Minibinder variants against an Aerococcaceae sensory transduction regulator

The target is a sensory transduction regulator from Aerococcaceae.

Target sequence: MSQFKEKFEQLLNEKKLPAKYQEIQKGNHLYRFQFRVSKERVLIVELIIQETDEANFDAQIIYRHVHMLSDYSRQQRALELINELNGARTGYYSLYLAGDGEIYLRNLMRSTQDPLPLYETLVVGSSIARGLQSTFIEELGVSAPIK

Starting binder sequence: RDEEFKAVFEAVKKDPELRAVFFHALGYWLAVAVDDLEDPEFQKLLKELRELARKNAKHPGIDLNDKFLVDLLLNFGFYHNDFLQ

Here is the predicted structure of the unmutated complex.
Amino acid sequence: MSQFKEKFEQLLNEKKLPAKYQEIQKGNHLYRFQFRVSKERVLIVELIIQETDEANFDAQIIYRHVHMLSDYSRQQRALELINELNGARTGYYSLYLAGDGEIYLRNLMRSTQDPLPLYETLVVGSSIARGLQSTFIEELGVSAPIK
Amino acid sequence: RDEEFKAVFEAVKKDPELRAVFFHALGYWLAVAVDDLEDPEFQKLLKELRELARKNAKHPGIDLNDKFLVDLLLNFGFYHNDFLQ
Repeated sequence: MSQFKEKFEQLLNEKKLPAKYQEIQKGNHLYRFQFRVSKERVLIVELIIQETDEANFDAQIIYRHVHMLSDYSRQQRALELINELNGARTGYYSLYLAGDGEIYLRNLMRSTQDPLPLYETLVVGSSIARGLQSTFIEELGVSAPIK
Repeated sequence: RDEEFKAVFEAVKKDPELRAVFFHALGYWLAVAVDDLEDPEFQKLLKELRELARKNAKHPGIDLNDKFLVDLLLNFGFYHNDFLQ
């Protein structure tokens, strides 16, 4: 794992992508990024890398607050939209509606010691999250403030 | 317009150097330049992207202006099924 961390952080530096690192529970590794997805919204993107002695490991990317559902009477419509988008527009990412109204985009992947695929997955998902902003606003109304 | 995007995306699919610059420009635009088209590093990436796209995309007369390239970057996520075929 330490060799992967060094390679990944070197790649982030080479690509000039700012990240904040934090060790979390069970020694897992959290990286936080900020990606602007509209004039009004910057998303926090959380990457969690499994601490392990194995050569391959799990990595999870969560694109937080793609939308905040402001009107729970629209919950059924939100779930139908999410199902449609997951089938047509999100590729190997998935949208979810959390209990507090947060709609987030998520990828869970098996990674190797090569950091390039993880970096590319991070960037593609941010592009998808940006591209979905107008669809969610048009179908569900203005996003509620992030709490 | 679709034909021009597809020509460049096919080149991105096949050429590792173009692909690397493409992802670099996209990530930098979303995370650092933040809609500042005049950002000096982003302009360097657009120049390199333009040069590699012109070399590798088989569509004569594509206008690879800054607006086209930004639109191309932002549409990549929606073309991924076609890109992976």

Every structure and outcome here is a computed prediction, and none rests on a binding measurement.

The first candidate makes the mutation F78W in helix 4 of the binder, where F78 lies against target R89, G131 and L132. By the score it is level with the starting design, which remains the running best. Tryptophan touches the same residues, and binder N81 gains a hydrogen bond to the backbone of target R89. The larger ring seems to fit without adding much.

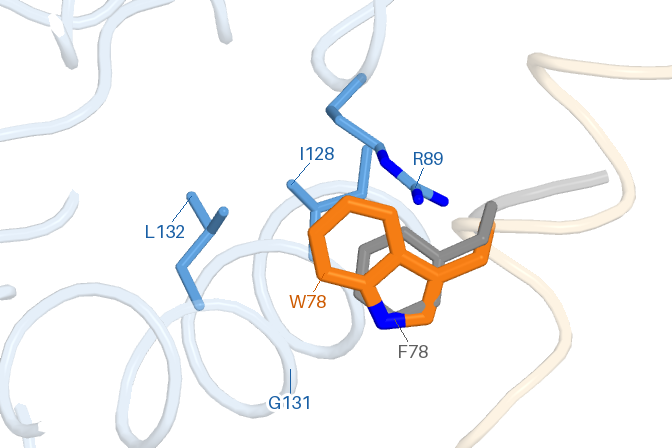
F78W beside target R89, I128, G131 and L132, with the old side chain in gray, the new one in orange and target residues in blue. Only one of the repeated predictions is pictured each time, with dashes for its possible hydrogen bonds; the description keeps to bonds found in a majority of the models.

A31L enlarges a helix 2 alanine that rests on target F35. The score is about the same, and alanine stays. Leucine reaches target L17 as well as F35, and binder V32 also meets L17, but binder L30 loses its contact with F35. The gains and the loss may cancel.

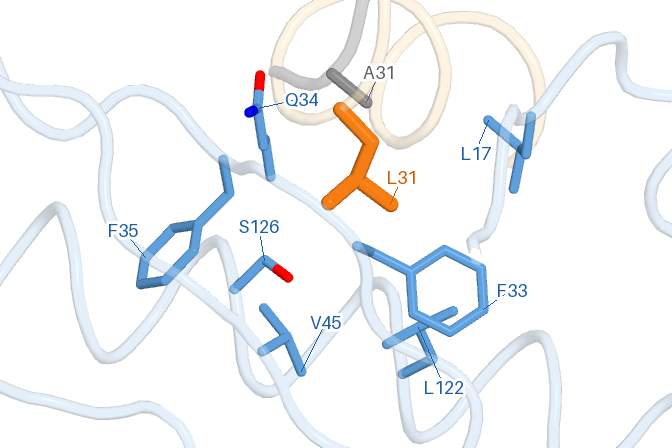
A31L among target residues including L17, F33, Q34 and F35.

In helix 2, binder F23 packs against target E120 and V124 and makes a backbone hydrogen bond to target Y119. The F23H candidate roughly ties with the running best and is not kept. Histidine retains the hydrogen bond and the E120 contact but lets go of V124, which suggests that this particular hydrophobic contact is dispensable.

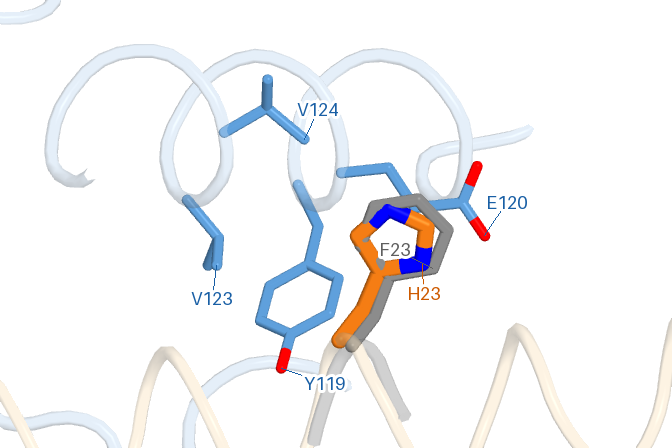
F23H with target Y119, E120, V123 and V124.

L26G removes a helix 2 side chain that sits against target V123 and S127. This candidate is inferior by the score and is dropped. No reliable bound arrangement is predicted, so its contacts cannot be described. Glycine probably leaves a gap where leucine fits the target helix, and its flexibility may also weaken the binder's own helix.

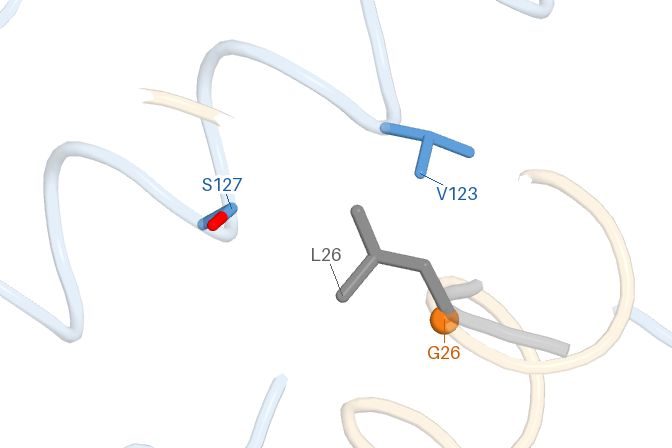
The site of L26G, with target V123 and S127.

L73Q puts a polar amide in place of a helix 4 leucine that only grazes target S127. By the score the result is far inferior, so leucine is retained. The binder can no longer be placed on the target with confidence. So slight a contact does not explain the loss, and one possibility is that L73 supports the binder's own hydrophobic packing.

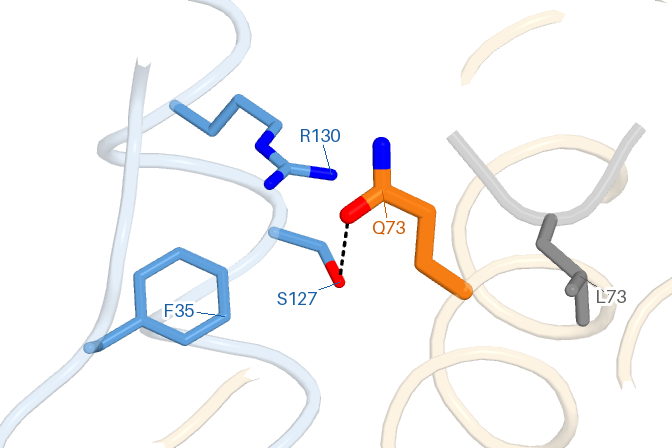
The site of L73Q, with target F35, S127 and R130.

Binder G27, in helix 2, makes only marginal contact with target L17, F35 and V123, and G27M gives it a long, flexible side chain. The score hardly moves, and the running best stands. Methionine packs against target K15, L17, Y119 and V123, while binder F23 loses its backbone hydrogen bond to Y119 and binder Y28 leaves target K16. Filling this space appears to cost about as much nearby as it gains.

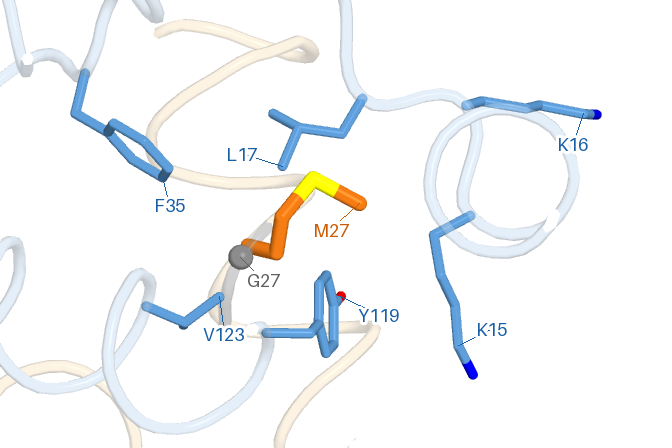
G27M with target K15, K16, L17, F35, Y119 and V123.

V32L lengthens a helix 2 side chain that touches target P18. The candidate is comparable to the running best and is not carried forward. L32 gives up P18 and makes a backbone hydrogen bond to target R36. Elsewhere, binder F23 reaches target V123 and binder N81 bonds to the backbone of target G91, while binder L26, A31 and V34 lose target S127, F35 and R36, respectively. The contacts seem to be reshuffled with no net benefit.

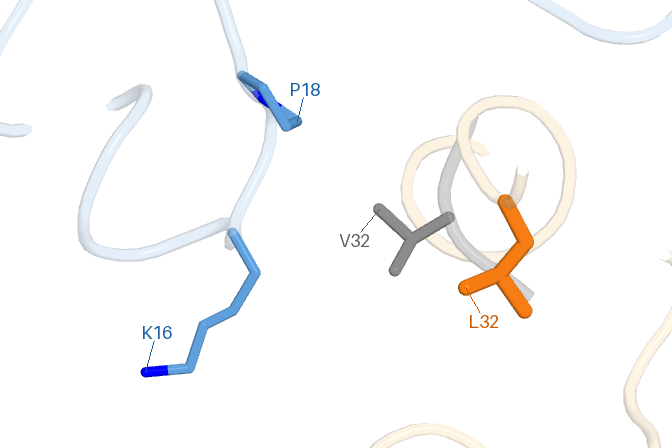
V32L near target K16 and P18.

H24D places a carboxylate in helix 2, where histidine lies against target K15 and hydrogen-bonds to its backbone. The score marks this candidate as inferior, and H24 stays. The predicted complex is too uncertain to read. Although a nearby lysine might seem to invite an acid, aspartate is shorter than histidine and cannot donate a hydrogen bond to a backbone carbonyl, which may account for the loss.

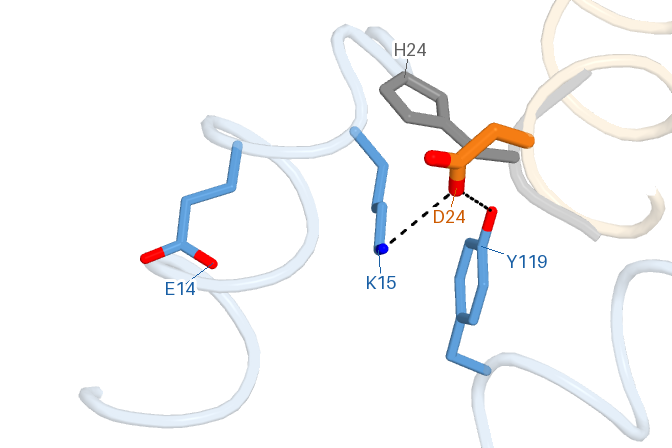
The site of H24D, with target E14, K15 and Y119.

Near the end of helix 4, binder L84 rests on target Y92, and L84I swaps it for its isomer. Nothing much changes by the score, so the mutation is set aside. Isoleucine still meets Y92, binder D35 gains a salt bridge with target R36, and binder N81 touches target R89. Either aliphatic shape seems adequate against the tyrosine.

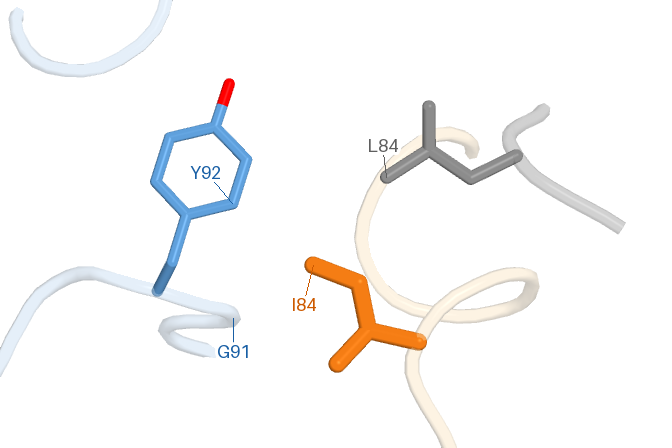
L84I with target G91 and Y92, the old binder overlaid on the new pose.

H80V substitutes a small hydrophobic residue for a helix 4 histidine that just brushes target Y92. This candidate is far superior by the score and becomes the running best. Valine packs against target V124 and I128. Binder N81 now touches target R89 and hydrogen-bonds to the backbone of target G91, and binder R19 forms a salt bridge with target E120, although binder L26 loses target S127. The likely reason for the gain is that a poorly engaged polar ring gives way to a side chain that matches a nonpolar patch on the target helix.

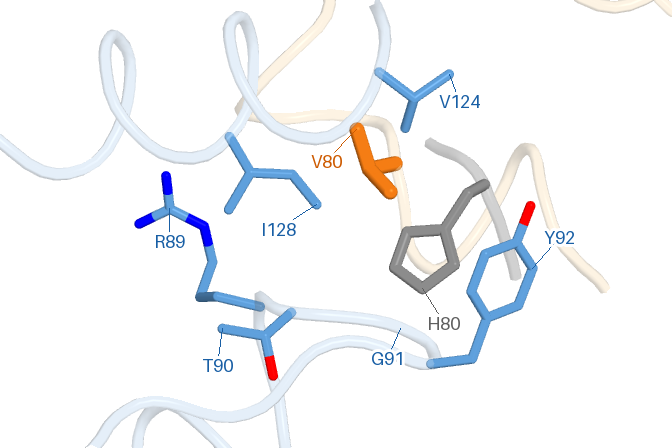
H80V with target R89, T90, G91, Y92, V124 and I128.

With H80V in place, V34Y alters a binder loop residue that lies against target R36. The result is superior by the score, and the running best now carries V34Y/H80V. Tyrosine keeps the R36 contact and extends to target S38. Its long, flat side chain probably covers more of this strand than valine can, with a hydroxyl that suits the polar surroundings.

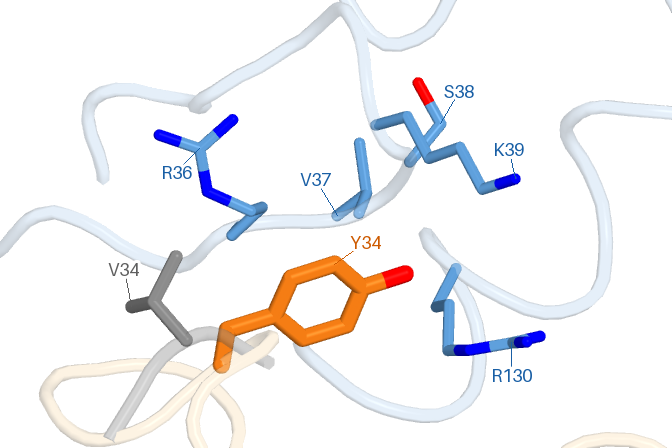
V34Y with target R36, V37, S38, K39 and R130.

L30G strips the side chain from a helix 2 residue that packs against target F35 and S126 and shares a backbone-to-backbone hydrogen bond with target R36. By the score this candidate is superior, making L30G/V34Y/H80V the running best. Glycine keeps only the hydrogen bond. Binder W29, F76 and N81 gain contacts with target R130, S127 and A88, respectively, while binder G77 loses a backbone hydrogen bond to S127. Removing bulk here plausibly lets other parts of the binder settle against the target.

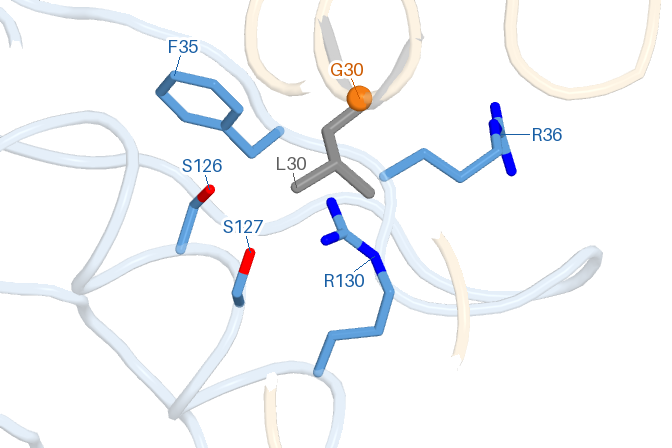
L30G with target F35, R36, S126, S127 and R130.

E41D shortens an acidic side chain in helix 3 that touches target K16. The score is essentially unchanged, and glutamate is kept. Aspartate holds the contact and forms a salt bridge with K16, as glutamate does in the starting design. Charge pairs near solvent often contribute little, which may be the case here.

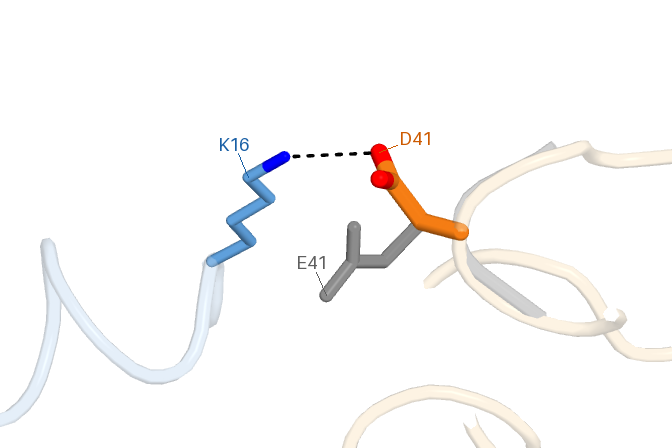
E41D next to target K16.

F78D replaces the helix 4 ring, which in the running best lies on target R89 and G131, with a small acid. The candidate comes out about even and is not adopted. Aspartate trades the packing for a salt bridge with R89. Taken with F78W, this suggests a tolerant position, where the arginine can partner either a ring or a negative charge.

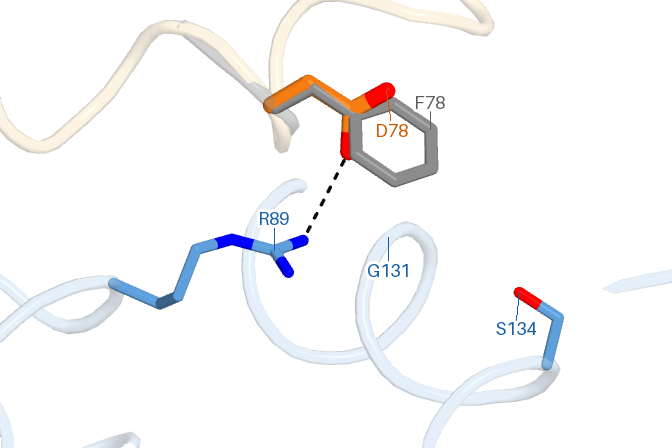
F78D with target R89, G131 and S134.

L26F introduces an aromatic ring at a helix 2 position whose leucine now packs against target V123. It proves far inferior by the score, and leucine stays. Phenylalanine touches target V123, S126 and S127, and binder G77 regains its backbone hydrogen bond to S127, while binder N81 stops packing against target A88. The added contacts do not explain the drop, but the G77 and N81 changes reverse part of the shift seen with L30G. The ring may be wedging the surfaces out of their preferred fit.

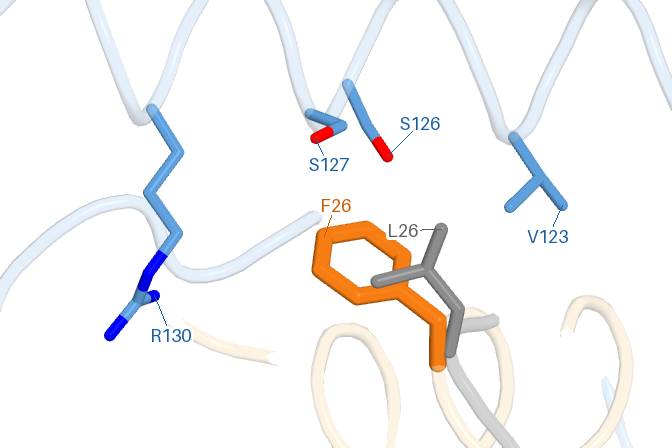
L26F with target V123, S126, S127 and R130.

F23W enlarges the helix 2 residue that covers target E120 and V124 and bonds through its backbone to target Y119. The score puts it on a par with the running best, which is unchanged. Tryptophan keeps the packing but loses the hydrogen bond. As with F23H, the site appears to accept rings of different size.

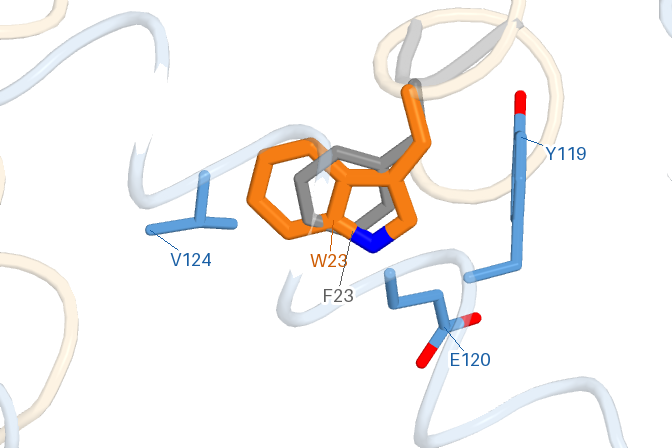
F23W with target Y119, E120 and V124.

G30I puts a branched side chain on the helix 2 glycine, whose contact is the backbone hydrogen bond with target R36. This candidate is far inferior by the score and is discarded. Isoleucine keeps that bond and packs against target F35 and S126, much as leucine does, and binder Y34 gains a hydrogen bond to target R130. Since both larger residues rank below glycine, bulk here probably hinders the fit of the wider interface.

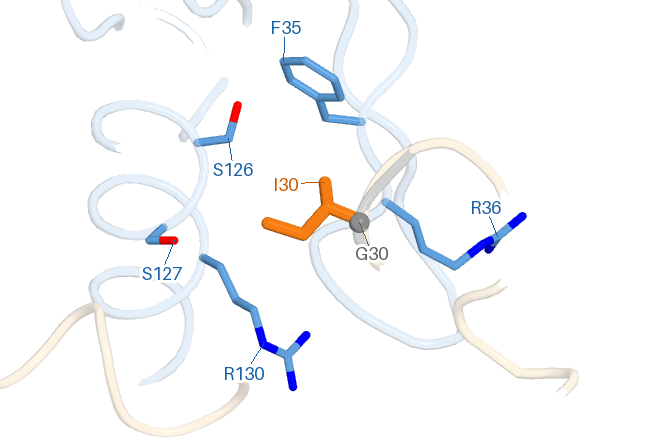
G30I with target F35, R36, S126, S127 and R130.

W29K exchanges a helix 2 tryptophan, which lies against target R130, for a positively charged residue. By the score the candidate is far inferior, so W29 remains. K29 makes a backbone-to-backbone hydrogen bond with target K16 but has no contact with R130, and binder A31 and V32 come away from target F35 and P18. Lysine lacks a flat face for the arginine and may repel it, which could displace this end of the helix.

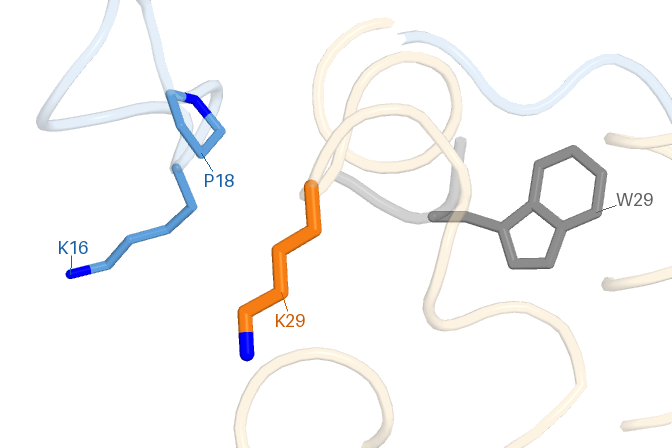
W29K with target K16 and P18, the old binder overlaid on the new pose.

The best design overall is L30G/V34Y/H80V. It is far superior to the starting design by the score, and its interface is predicted with confidence.

Final binder sequence: RDEEFKAVFEAVKKDPELRAVFFHALGYWGAVAYDDLEDPEFQKLLKELRELARKNAKHPGIDLNDKFLVDLLLNFGFYVNDFLQ

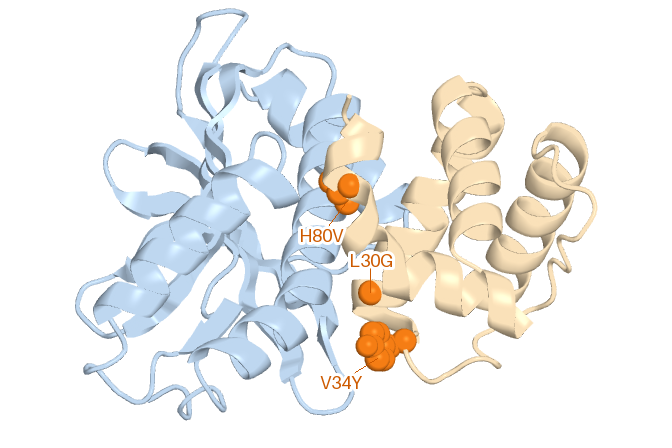
The whole final complex, with the target in pale blue, the binder in pale orange and the side chains that differ from the start as orange spheres.

The predictions favor a binder that lays helices 2 and 4 against the target helix spanning Y119 to G131 and also reaches the target strand from F35 to S38. The large gain comes from a compact hydrophobic residue, valine, at binder position 80, facing target V124 and I128. Along the strand, the predictions prefer tyrosine at binder position 34, against target R36 and S38, and glycine at position 30, which bonds to the R36 backbone without adding bulk.

They also favor keeping binder H24 at the backbone of target K15, a medium-sized leucine at position 26 against target V123, tryptophan at 29 against target R130, and leucine at 73 despite its scant contact. Binder F76 on target V124 and S127, binder Y28 on target K16, and binder N81 at the backbone of target A88 and G91 add to the modelled interface, though no candidate mutates them. Binder positions 23, 27, 31, 32, 41, 78 and 84 tolerate the mutations tried, and extra contacts or salt bridges there bring no predicted benefit. The changes to avoid in the binder are aspartate at 24, glycine or phenylalanine at 26, lysine at 29, a bulky aliphatic side chain at 30 and glutamine at 73.